Designing a nanobody against an ArsR-type helix-turn-helix protein

The target is an HTH arsR-type domain-containing protein from Halobacteriales.

Target sequence: MSKSGYTRWNCSDPLTHETRASIYEFVERSPGAYLSEICSAVDVTLTTTRYHLDVLEDESRVTRVNVRGKRRYYPGYDDEVHLIAALDDEGTASVLATLAELDEASGGQLADELDRDASTISHHLARLERVGLVERERDGRRVVNRVDPDTRERIEDVSSS

Starting nanobody, numbered sequentially along the chain: EVQLVESGGGLVQPGGSLRLSCAASDYTVSRSRNGWYRQAPGKGREFVAAIIYLGFTYYADSVKGRFTISRDNSKNTVYLQMNSLRAEDTAVYYCAALDYSDPPKYYWGQGTQVTVSS

Predicted complex (target, then binder):
Amino acid sequence: MSKSGYTRWNCSDPLTHETRASIYEFVERSPGAYLSEICSAVDVTLTTTRYHLDVLEDESRVTRVNVRGKRRYYPGYDDEVHLIAALDDEGTASVLATLAELDEASGGQLADELDRDASTISHHLARLERVGLVERERDGRRVVNRVDPDTRERIEDVSSS
Amino acid sequence: EVQLVESGGGLVQPGGSLRLSCAASDYTVSRSRNGWYRQAPGKGREFVAAIIYLGFTYYADSVKGRFTISRDNSKNTVYLQMNSLRAEDTAVYYCAALDYSDPPKYYWGQGTQVTVSS
């Protein structure tokens, strides 16, 4: 039934679709799985796999993380999943740890400290900010970054162990 | 070559405890994701627990509060303390290590049987 022109709907429940359920089950059993691993495990095309993962992400059943141009998937969609995903990657984990130690830093400072490309650090910071793990603060002509207070406390607790 | 050797499995009553160990060789446990997976009869292998960068841990919902993963870097060993065991925990438990190469490479132990039975 179309009302305001065009209505999009799915004829089947996302998790009752046989292929989509198999994809979700694999992600649940293999948190942080790469798109290529999921595709191989369920034996369907890359395009089909990506389509179903996009549906699952839209319904908050999985969280997608892009790392070095590769997609990784975690079951669920909450603050804990975002922190786990960030710490399950050396690049973003290093940014978080270094930023927590420095209290605040610009992207350039982090790039120098970590001996990494500025564009790579910028990409990590944007992702971390989007999920609430990093906050930006404008200091006149510069943008400085800080770890979210709750996240900082958790990192400091582990580091003091 | 990388080797992971599990030990500590066995038969226990419901509510009991077991501690699994995973000794690694030619692989440094402190520098990567280490985890435990399990496979029950007729089911696929499923995630149980992981310890990752900075020593953070995370768990499958079914084992939260009952299982604890830990790491002893001086012994290059990962542990899984399993408390309040239930019949549903019966499975072969596998130690795993993830090398973050591209494509990622997983290393698996041989597995150790855990049976929870009255």
């Amino acid at each position: 039934m179309s009302k305001s022109g065009y209505t999009r709907w799915n004829c089947s429940d996302p998790l009752t679709h046989e292929t989509r359920a198999s994809i979700y089950e694999f992600v649940e059993r293999s948190p942080g799985a790469y798109l290529s691993e999921i595709c191989s495990a369920v034996d369907v095309t890359l395009t089909t796999t990506r389509y179903h993962l996009d549906v699952l992400e839209d319904e908050s059943r999985v969280t997608r993380v892009n790392v070095r141009g590769k997609r990784r998937y975690y079951p669920g969609y909450d603050d804990e999943v975002h922190l786990i995903a960030a710490l399950d990657d050396e690049g973003t984990a290093s940014v978080l740890a270094t930023l927590a130690e420095l209290d605040e830093a610009s992207g350039g400072q982090l790039a120098d400290e970590l001996d990494r490309d500025a564009s790579t650090i910028s990409h990590h910071l944007a992702r971390l900010e989007r999920v609430g793990l990093v906050e930006r603060e404008r200091d006149g002509r510069r943008v400085v970054n800080r770890v979210d207070p709750d996240t900082r406390e958790r990192i400091e607790d582990v580091s003091s162990s | 070559e990388v080797q992971l050797v599990e030990s500590g499995g066995g038969l226990v009553q419901p509510g009991g405890s077991l501690r699994l160990s995973c000794a690694a060789s030619d692989y440094t446990v402190s520098r990567s994701r280490n985890g435990w997976y399990r496979q029950a009869p007729g089911k696929g292998r499923e995630f149980v627990a992981a310890i990752i960068y900075l020593g953070f841990t995370y768990y499958a919902d079914s084992v939260k509060g009952r299982f604890t993963i830990s790491r002893d870097n001086s012994k290059n060993t990962v542990y899984l303390q399993m408390n309040s065991l239930r019949a549903e925990d019966t499975a072969v438990y596998y130690c795993a290590a993830l090398d973050y190469s591209d494509p990622p490479k997983y290393y698996w132990g041989q597995g150790t049987q855990v049976t929870v039975s009255s």

All structures and binding changes described here come from computer prediction, and none is a laboratory measurement.

1. Problem: With the starting nanobody as the template, what follows from R33Y in CDR1 together with L54I in CDR2? Solution: Predicted affinity decreases sharply. In the template, binder R33 forms a salt bridge with target D88 and a hydrogen bond to the backbone of target P31, despite lying near the target's positive R72. Binder L54 packs against target A97. The new design has no reliable pose. Tyrosine cannot keep the salt bridge and isoleucine reshapes a nonpolar contact, so either mutation could be responsible.

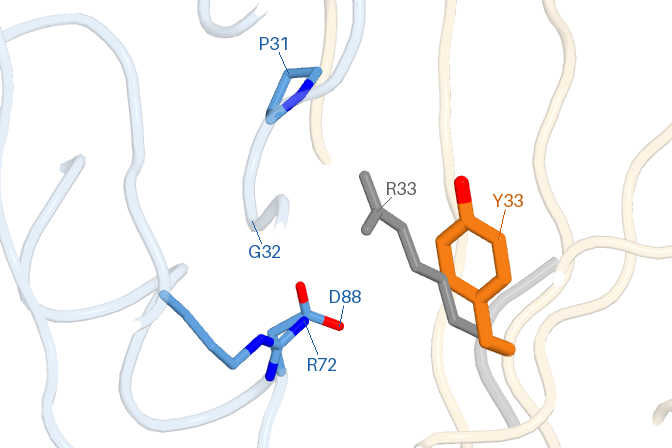
R33Y laid onto the template's pose near target P31, R72 and D88, with the old side chain gray, the new one orange and target residues blue. Dashes in these pictures mark polar contacts in a single prediction; the description keeps to bonds found in a majority of the models.

2. Problem: How does the CDR3 mutation Y106F affect binding? Solution: Predicted affinity decreases. Binder Y106 rests against target E37 and hydrogen-bonds to it. Phenylalanine keeps the ring but lacks the hydroxyl, and its placement is uncertain, which suggests that this acidic helix residue needs a polar partner.

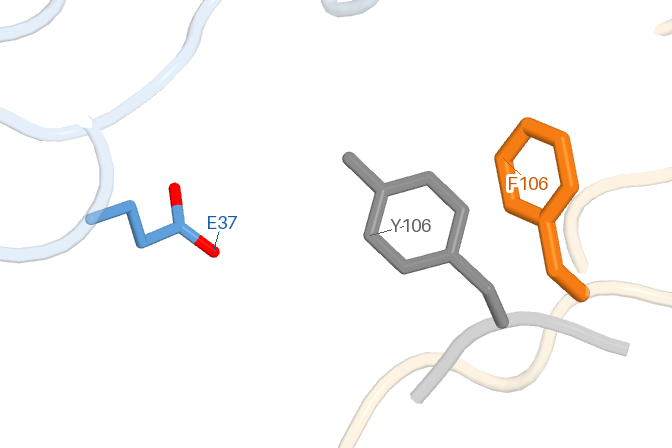
Y106F beside target E37.

3. Problem: What happens when CDR2 takes both I52W and F56R? Solution: There is a large decrease in predicted affinity. Binder I52 packs on target L87 and D88, while binder F56 lies against target L83, L87, R154, I155 and V158. No dependable pose emerges for the mutant. Tryptophan may be too bulky, and arginine brings charge to a mostly hydrophobic patch, but their effects cannot be separated.

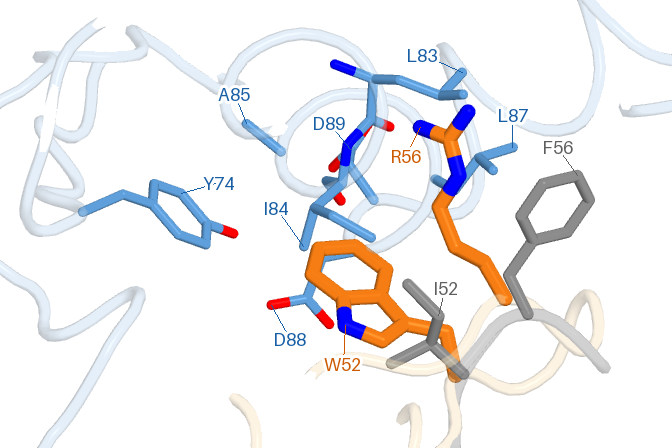
I52W and F56R laid onto the template's pose near target L83, I84, L87 and D88.

4. Problem: What if L54I is paired with D102Y in CDR3? Solution: Predicted affinity again decreases steeply. Binder D102 makes a salt bridge with target K70, which neutral tyrosine cannot reproduce, and L54I alters the side chain facing target A97. The binding arrangement becomes uncertain. L54I has now appeared in two weaker designs, though never alone.

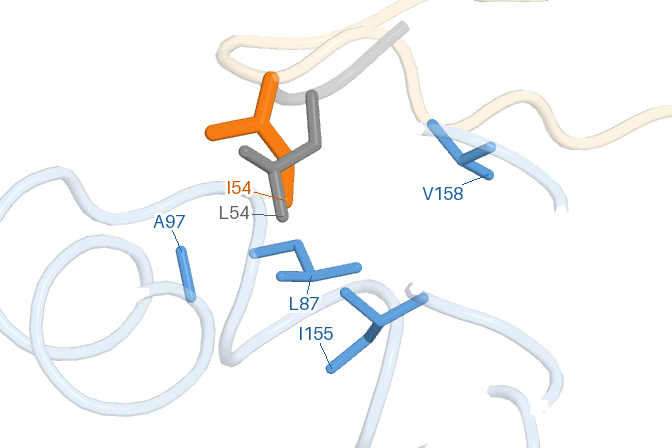
L54I among target L87, A97, I155 and V158.

5. Problem: What is the effect of G55I in CDR2? Solution: Predicted affinity decreases greatly. Binder G55 only grazes target V158, and the isoleucine design cannot be placed with confidence. That faint contact explains little. Isoleucine branches at its beta carbon, next to the backbone, and may restrict the turn that positions binder L54 and F56.

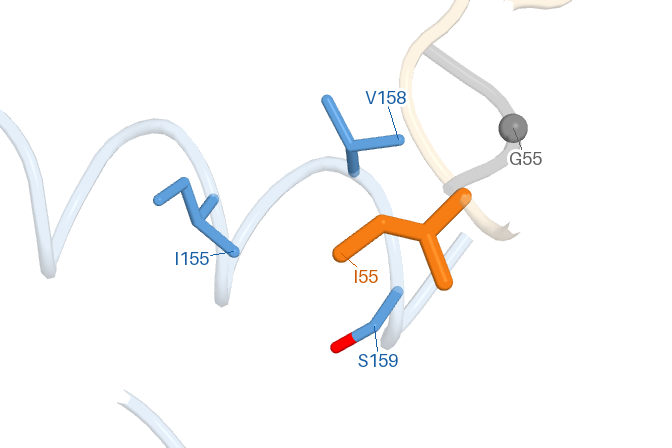
G55I near target I155, V158 and S159.

6. Problem: How does a design with Y58R in CDR2 and Y100D in CDR3 fare? Solution: Its predicted affinity decreases by a wide margin. Binder Y58 packs against target P31 and I84, whereas binder Y100 just brushes target R72 and D88. The mutant's pose is unresolved. Arginine may cover the nonpolar pair poorly, and aspartate may be repelled by target D88; either could contribute.

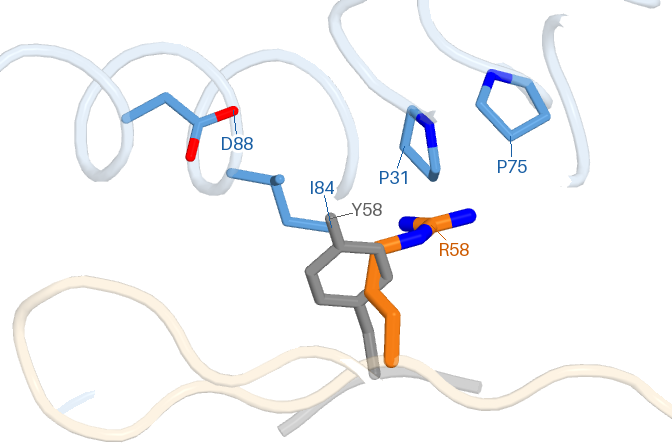
Y58R near target P31, I84 and D88.

7. Problem: What comes of combining Y53I in CDR2 with Y106M in CDR3? Solution: A large decrease in predicted affinity results. Binder Y53 lies on target L87 and A93, and binder Y106 hydrogen-bonds to target E37. Neither replacement offers a ring or a hydroxyl, and no trustworthy pose is found. The result agrees with design 2, without showing how much Y53I adds.

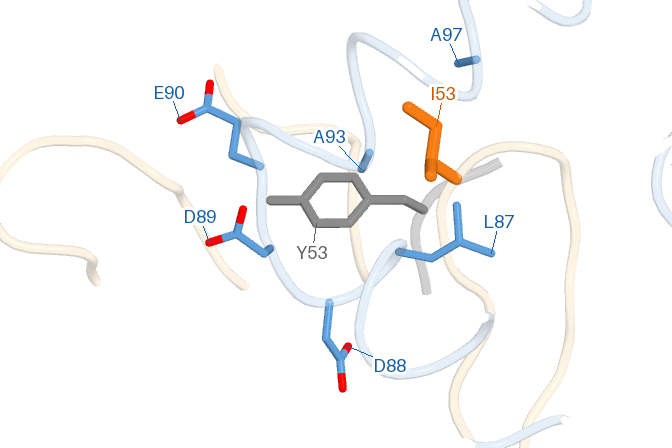
Y53I near target L87, D88, D89, E90 and A93.

8. Problem: What does R33Y do alongside Y58N? Solution: The pair decreases predicted affinity substantially. The mutations remove the charge that binder R33 offers target D88 and the ring that binder Y58 lays on target P31 and I84. The design has no settled placement. Both residues touch target P31, so they may weaken the same region, in unknown proportions.

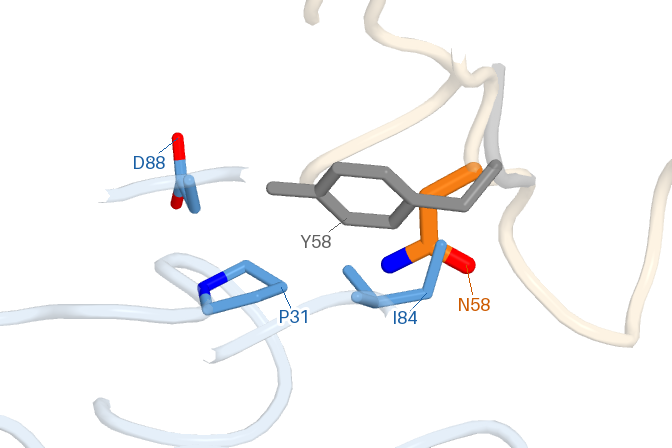
Y58N laid onto the template's pose near target P31, I84 and D88.

9. Problem: How does the template respond to R33W with Y53L? Solution: Predicted affinity decreases strongly. Tryptophan cannot replace the salt bridge from binder R33 to target D88, and leucine offers target L87 and A93 less surface than tyrosine. The pose is again doubtful. Every design lacking R33 has scored lower, but each also carries a second mutation.

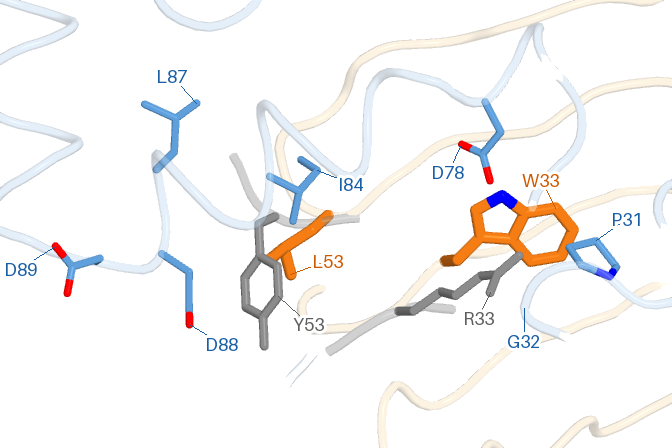
R33W and Y53L near target P31, I84, L87 and D88.

10. Problem: What does L54V do on its own? Solution: It causes a large decrease in predicted affinity. Binder L54 reaches target A97, while the valine design yields no reliable arrangement. Valine is shorter and, like isoleucine in designs 1 and 4, beta-branched. All three results fit a preference for leucine's shape, with its branch farther from the backbone.

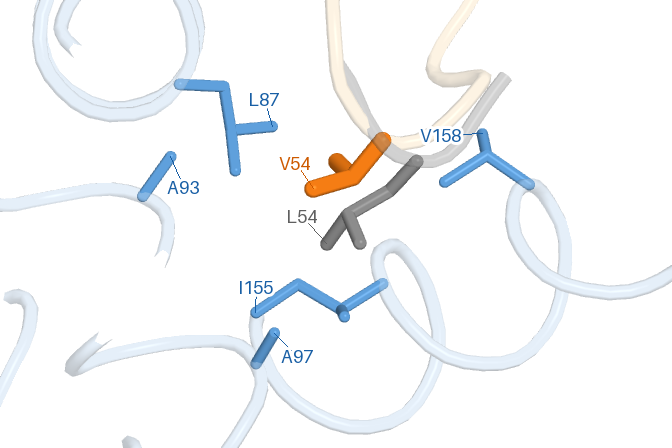
L54V among target L87, A93, A97, I155 and V158.

11. Problem: What is the outcome of I52V in CDR2 plus L98H in CDR3? Solution: Predicted affinity decreases. Valine trims the binder side chain that packs on target L87 and D88, and histidine replaces a leucine at the fringe of target R72. With the new pose uncertain, looser packing and the added polarity are both possible causes.

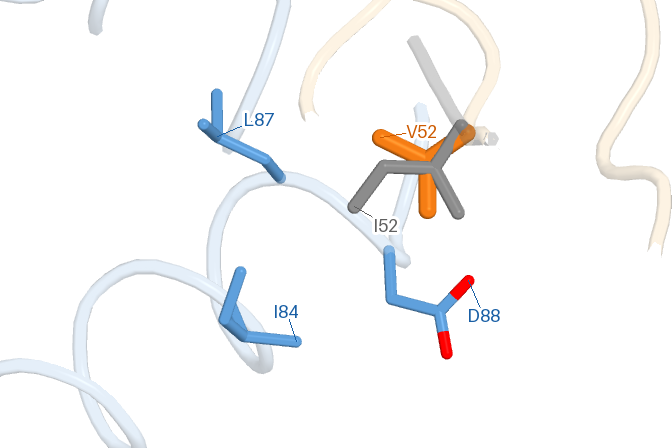
I52V laid onto the template's pose near target I84, L87 and D88.

12. Problem: What follows from Y100Q alone in CDR3? Solution: Predicted affinity increases greatly. Binder Y100 makes only glancing contact with target R72 and D88, but Q100 packs against target D89 and hydrogen-bonds to the backbone of target E90. A flexible, neutral amide probably suits this acidic loop because it can donate a hydrogen bond without the negative charge of the aspartate in design 6. This design becomes the template.

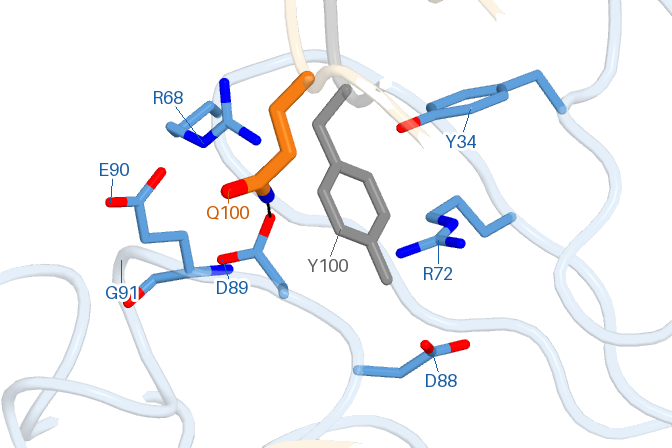
Y100Q near target R72, D88, D89 and E90.

13. Problem: With Q100 in place, what do the flanking mutations D99G and S101Q do? Solution: They decrease predicted affinity sharply. Neither binder position touches the target consistently, before or after, yet the hydrogen bond from binder Q100 to the backbone of target E90 disappears. One or both mutations may change the shape or flexibility of CDR3. The template stays as it is.

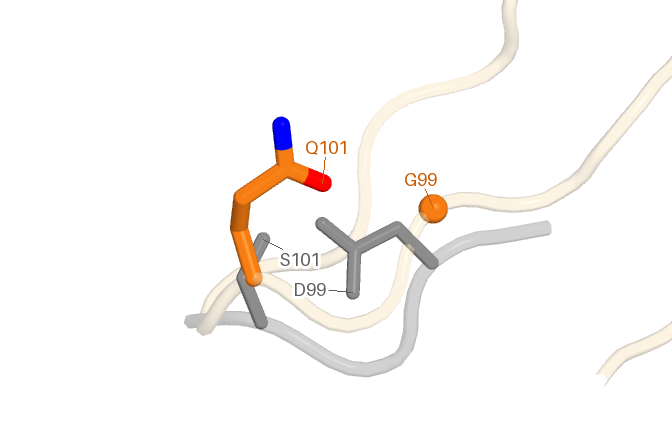
D99G and S101Q, with no target residue close enough to be drawn.

14. Problem: How does L98I in CDR3 compare with the template? Solution: Predicted affinity shows a large decrease. Binder L98 skims target R72, whereas I98 has no persistent contact. Elsewhere, binder F47 gains packing on target R29, and binder Y58 loses a hydrogen bond to target D88. These shifts do not clearly explain so large an effect; leucine's shape may help support the loop. L98 is retained.

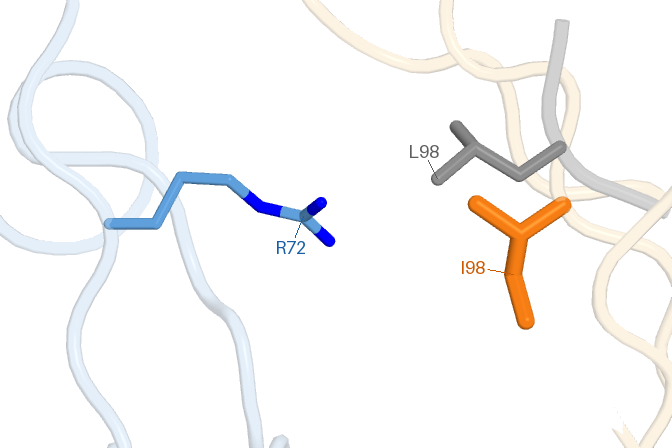
L98I near target R72.

15. Problem: What happens with V29L in CDR1 and G55N in CDR2? Solution: Predicted affinity increases. Binder position 29 stays without regular target contact, and N55, like glycine, only grazes target V158. Binder Y53 gains packing on target D88 and D89. Meanwhile, binder R33 loses packing on target D88, binder F56 loses it on target R154, and binder Y58 loses its hydrogen bond to target D88. The mixed changes leave the cause open. Asparagine tolerates glycine-like turn conformations better than isoleucine, which could explain the contrast with design 5. Both mutations enter the template.

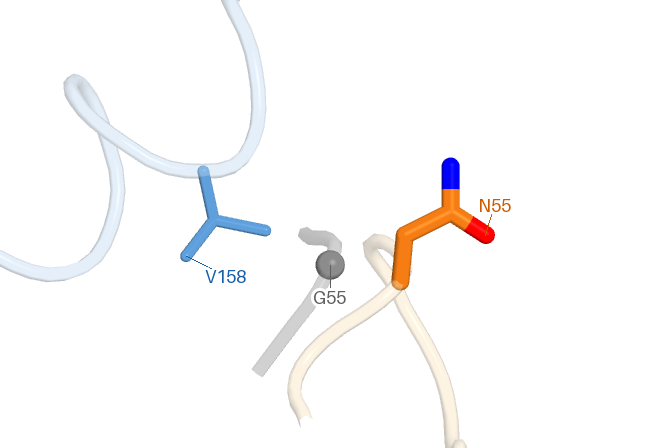
G55N near target V158.

16. Problem: What is the result of R31K in CDR1 with I52L in CDR2? Solution: The pair increases predicted affinity. Binder position 31 makes no lasting target contact with either side chain. Binder L52 packs on target I84, L87 and D88, just as I52 does in the current template. Binder R33 regains packing on target D88, and the backbone of binder Q100 gains a hydrogen bond to target R68. Leucine may seat the interface better, though its effect is not isolated from R31K. Both mutations are kept.

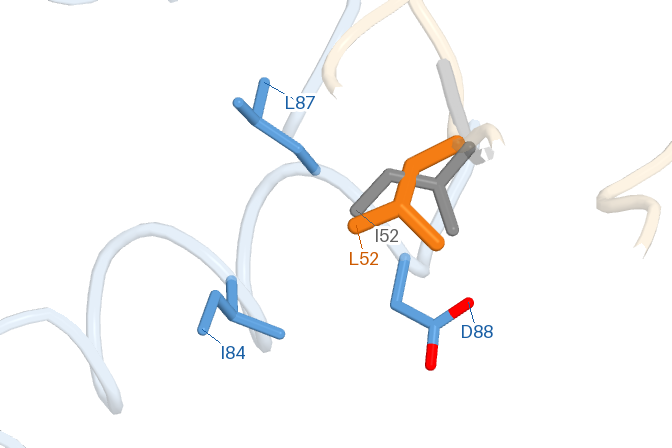
I52L against target I84, L87 and D88.

Design 16 is the best overall. It carries V29L, R31K, I52L, G55N and Y100Q, with a confidently modelled interface and a large increase in predicted affinity over the start.

Final nanobody: EVQLVESGGGLVQPGGSLRLSCAASDYTLSKSRNGWYRQAPGKGREFVAAILYLNFTYYADSVKGRFTISRDNSKNTVYLQMNSLRAEDTAVYYCAALDQSDPPKYYWGQGTQVTVSS

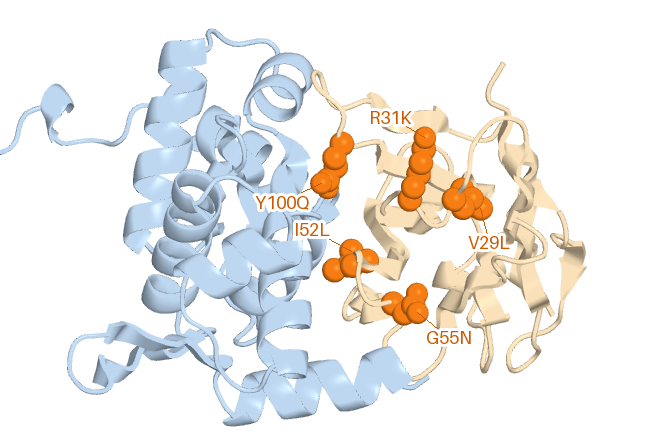
The final complex, with the target pale blue, the binder pale orange and the side chains that differ from the start shown as orange spheres.

Against this target, the predictions favor a CDR2 that covers the hydrophobic helical surface around target L87. Binder L52 meets target I84 and L87, and binder L54 reaches target L87 and A97. Aromatic side chains complete the cover: binder Y53 lies along target L87 to E90 and A93, binder F56 on target L83, L87 and V158, and binder Y58 on target P31 and I84.

Around this patch, the predictions favor matched polar groups. These are a positive side chain at binder 33 for target D88, a negative one at binder 102 for target K70, and a tyrosine hydroxyl at binder 106 for target E37. Glutamine at binder 100 is the only mutation shown to help by itself; in the final model it hydrogen-bonds to the backbone of target D88 and, through its own backbone, to target R68. Binder L98 and P104 pack on target Y34, and the backbones of framework R45 and F47 bond to target R29.

The predictions argue most directly against valine at binder 54, isoleucine at 55 or 98, and phenylalanine at 106. Paired mutations also suggest avoiding the loss of charge at binder 33 or 102, the loss of aromatic rings in CDR2, and a much larger or smaller side chain at 52. They favor keeping binder D99 and S101 as well, since residues without direct contact may still hold the binding loop in shape.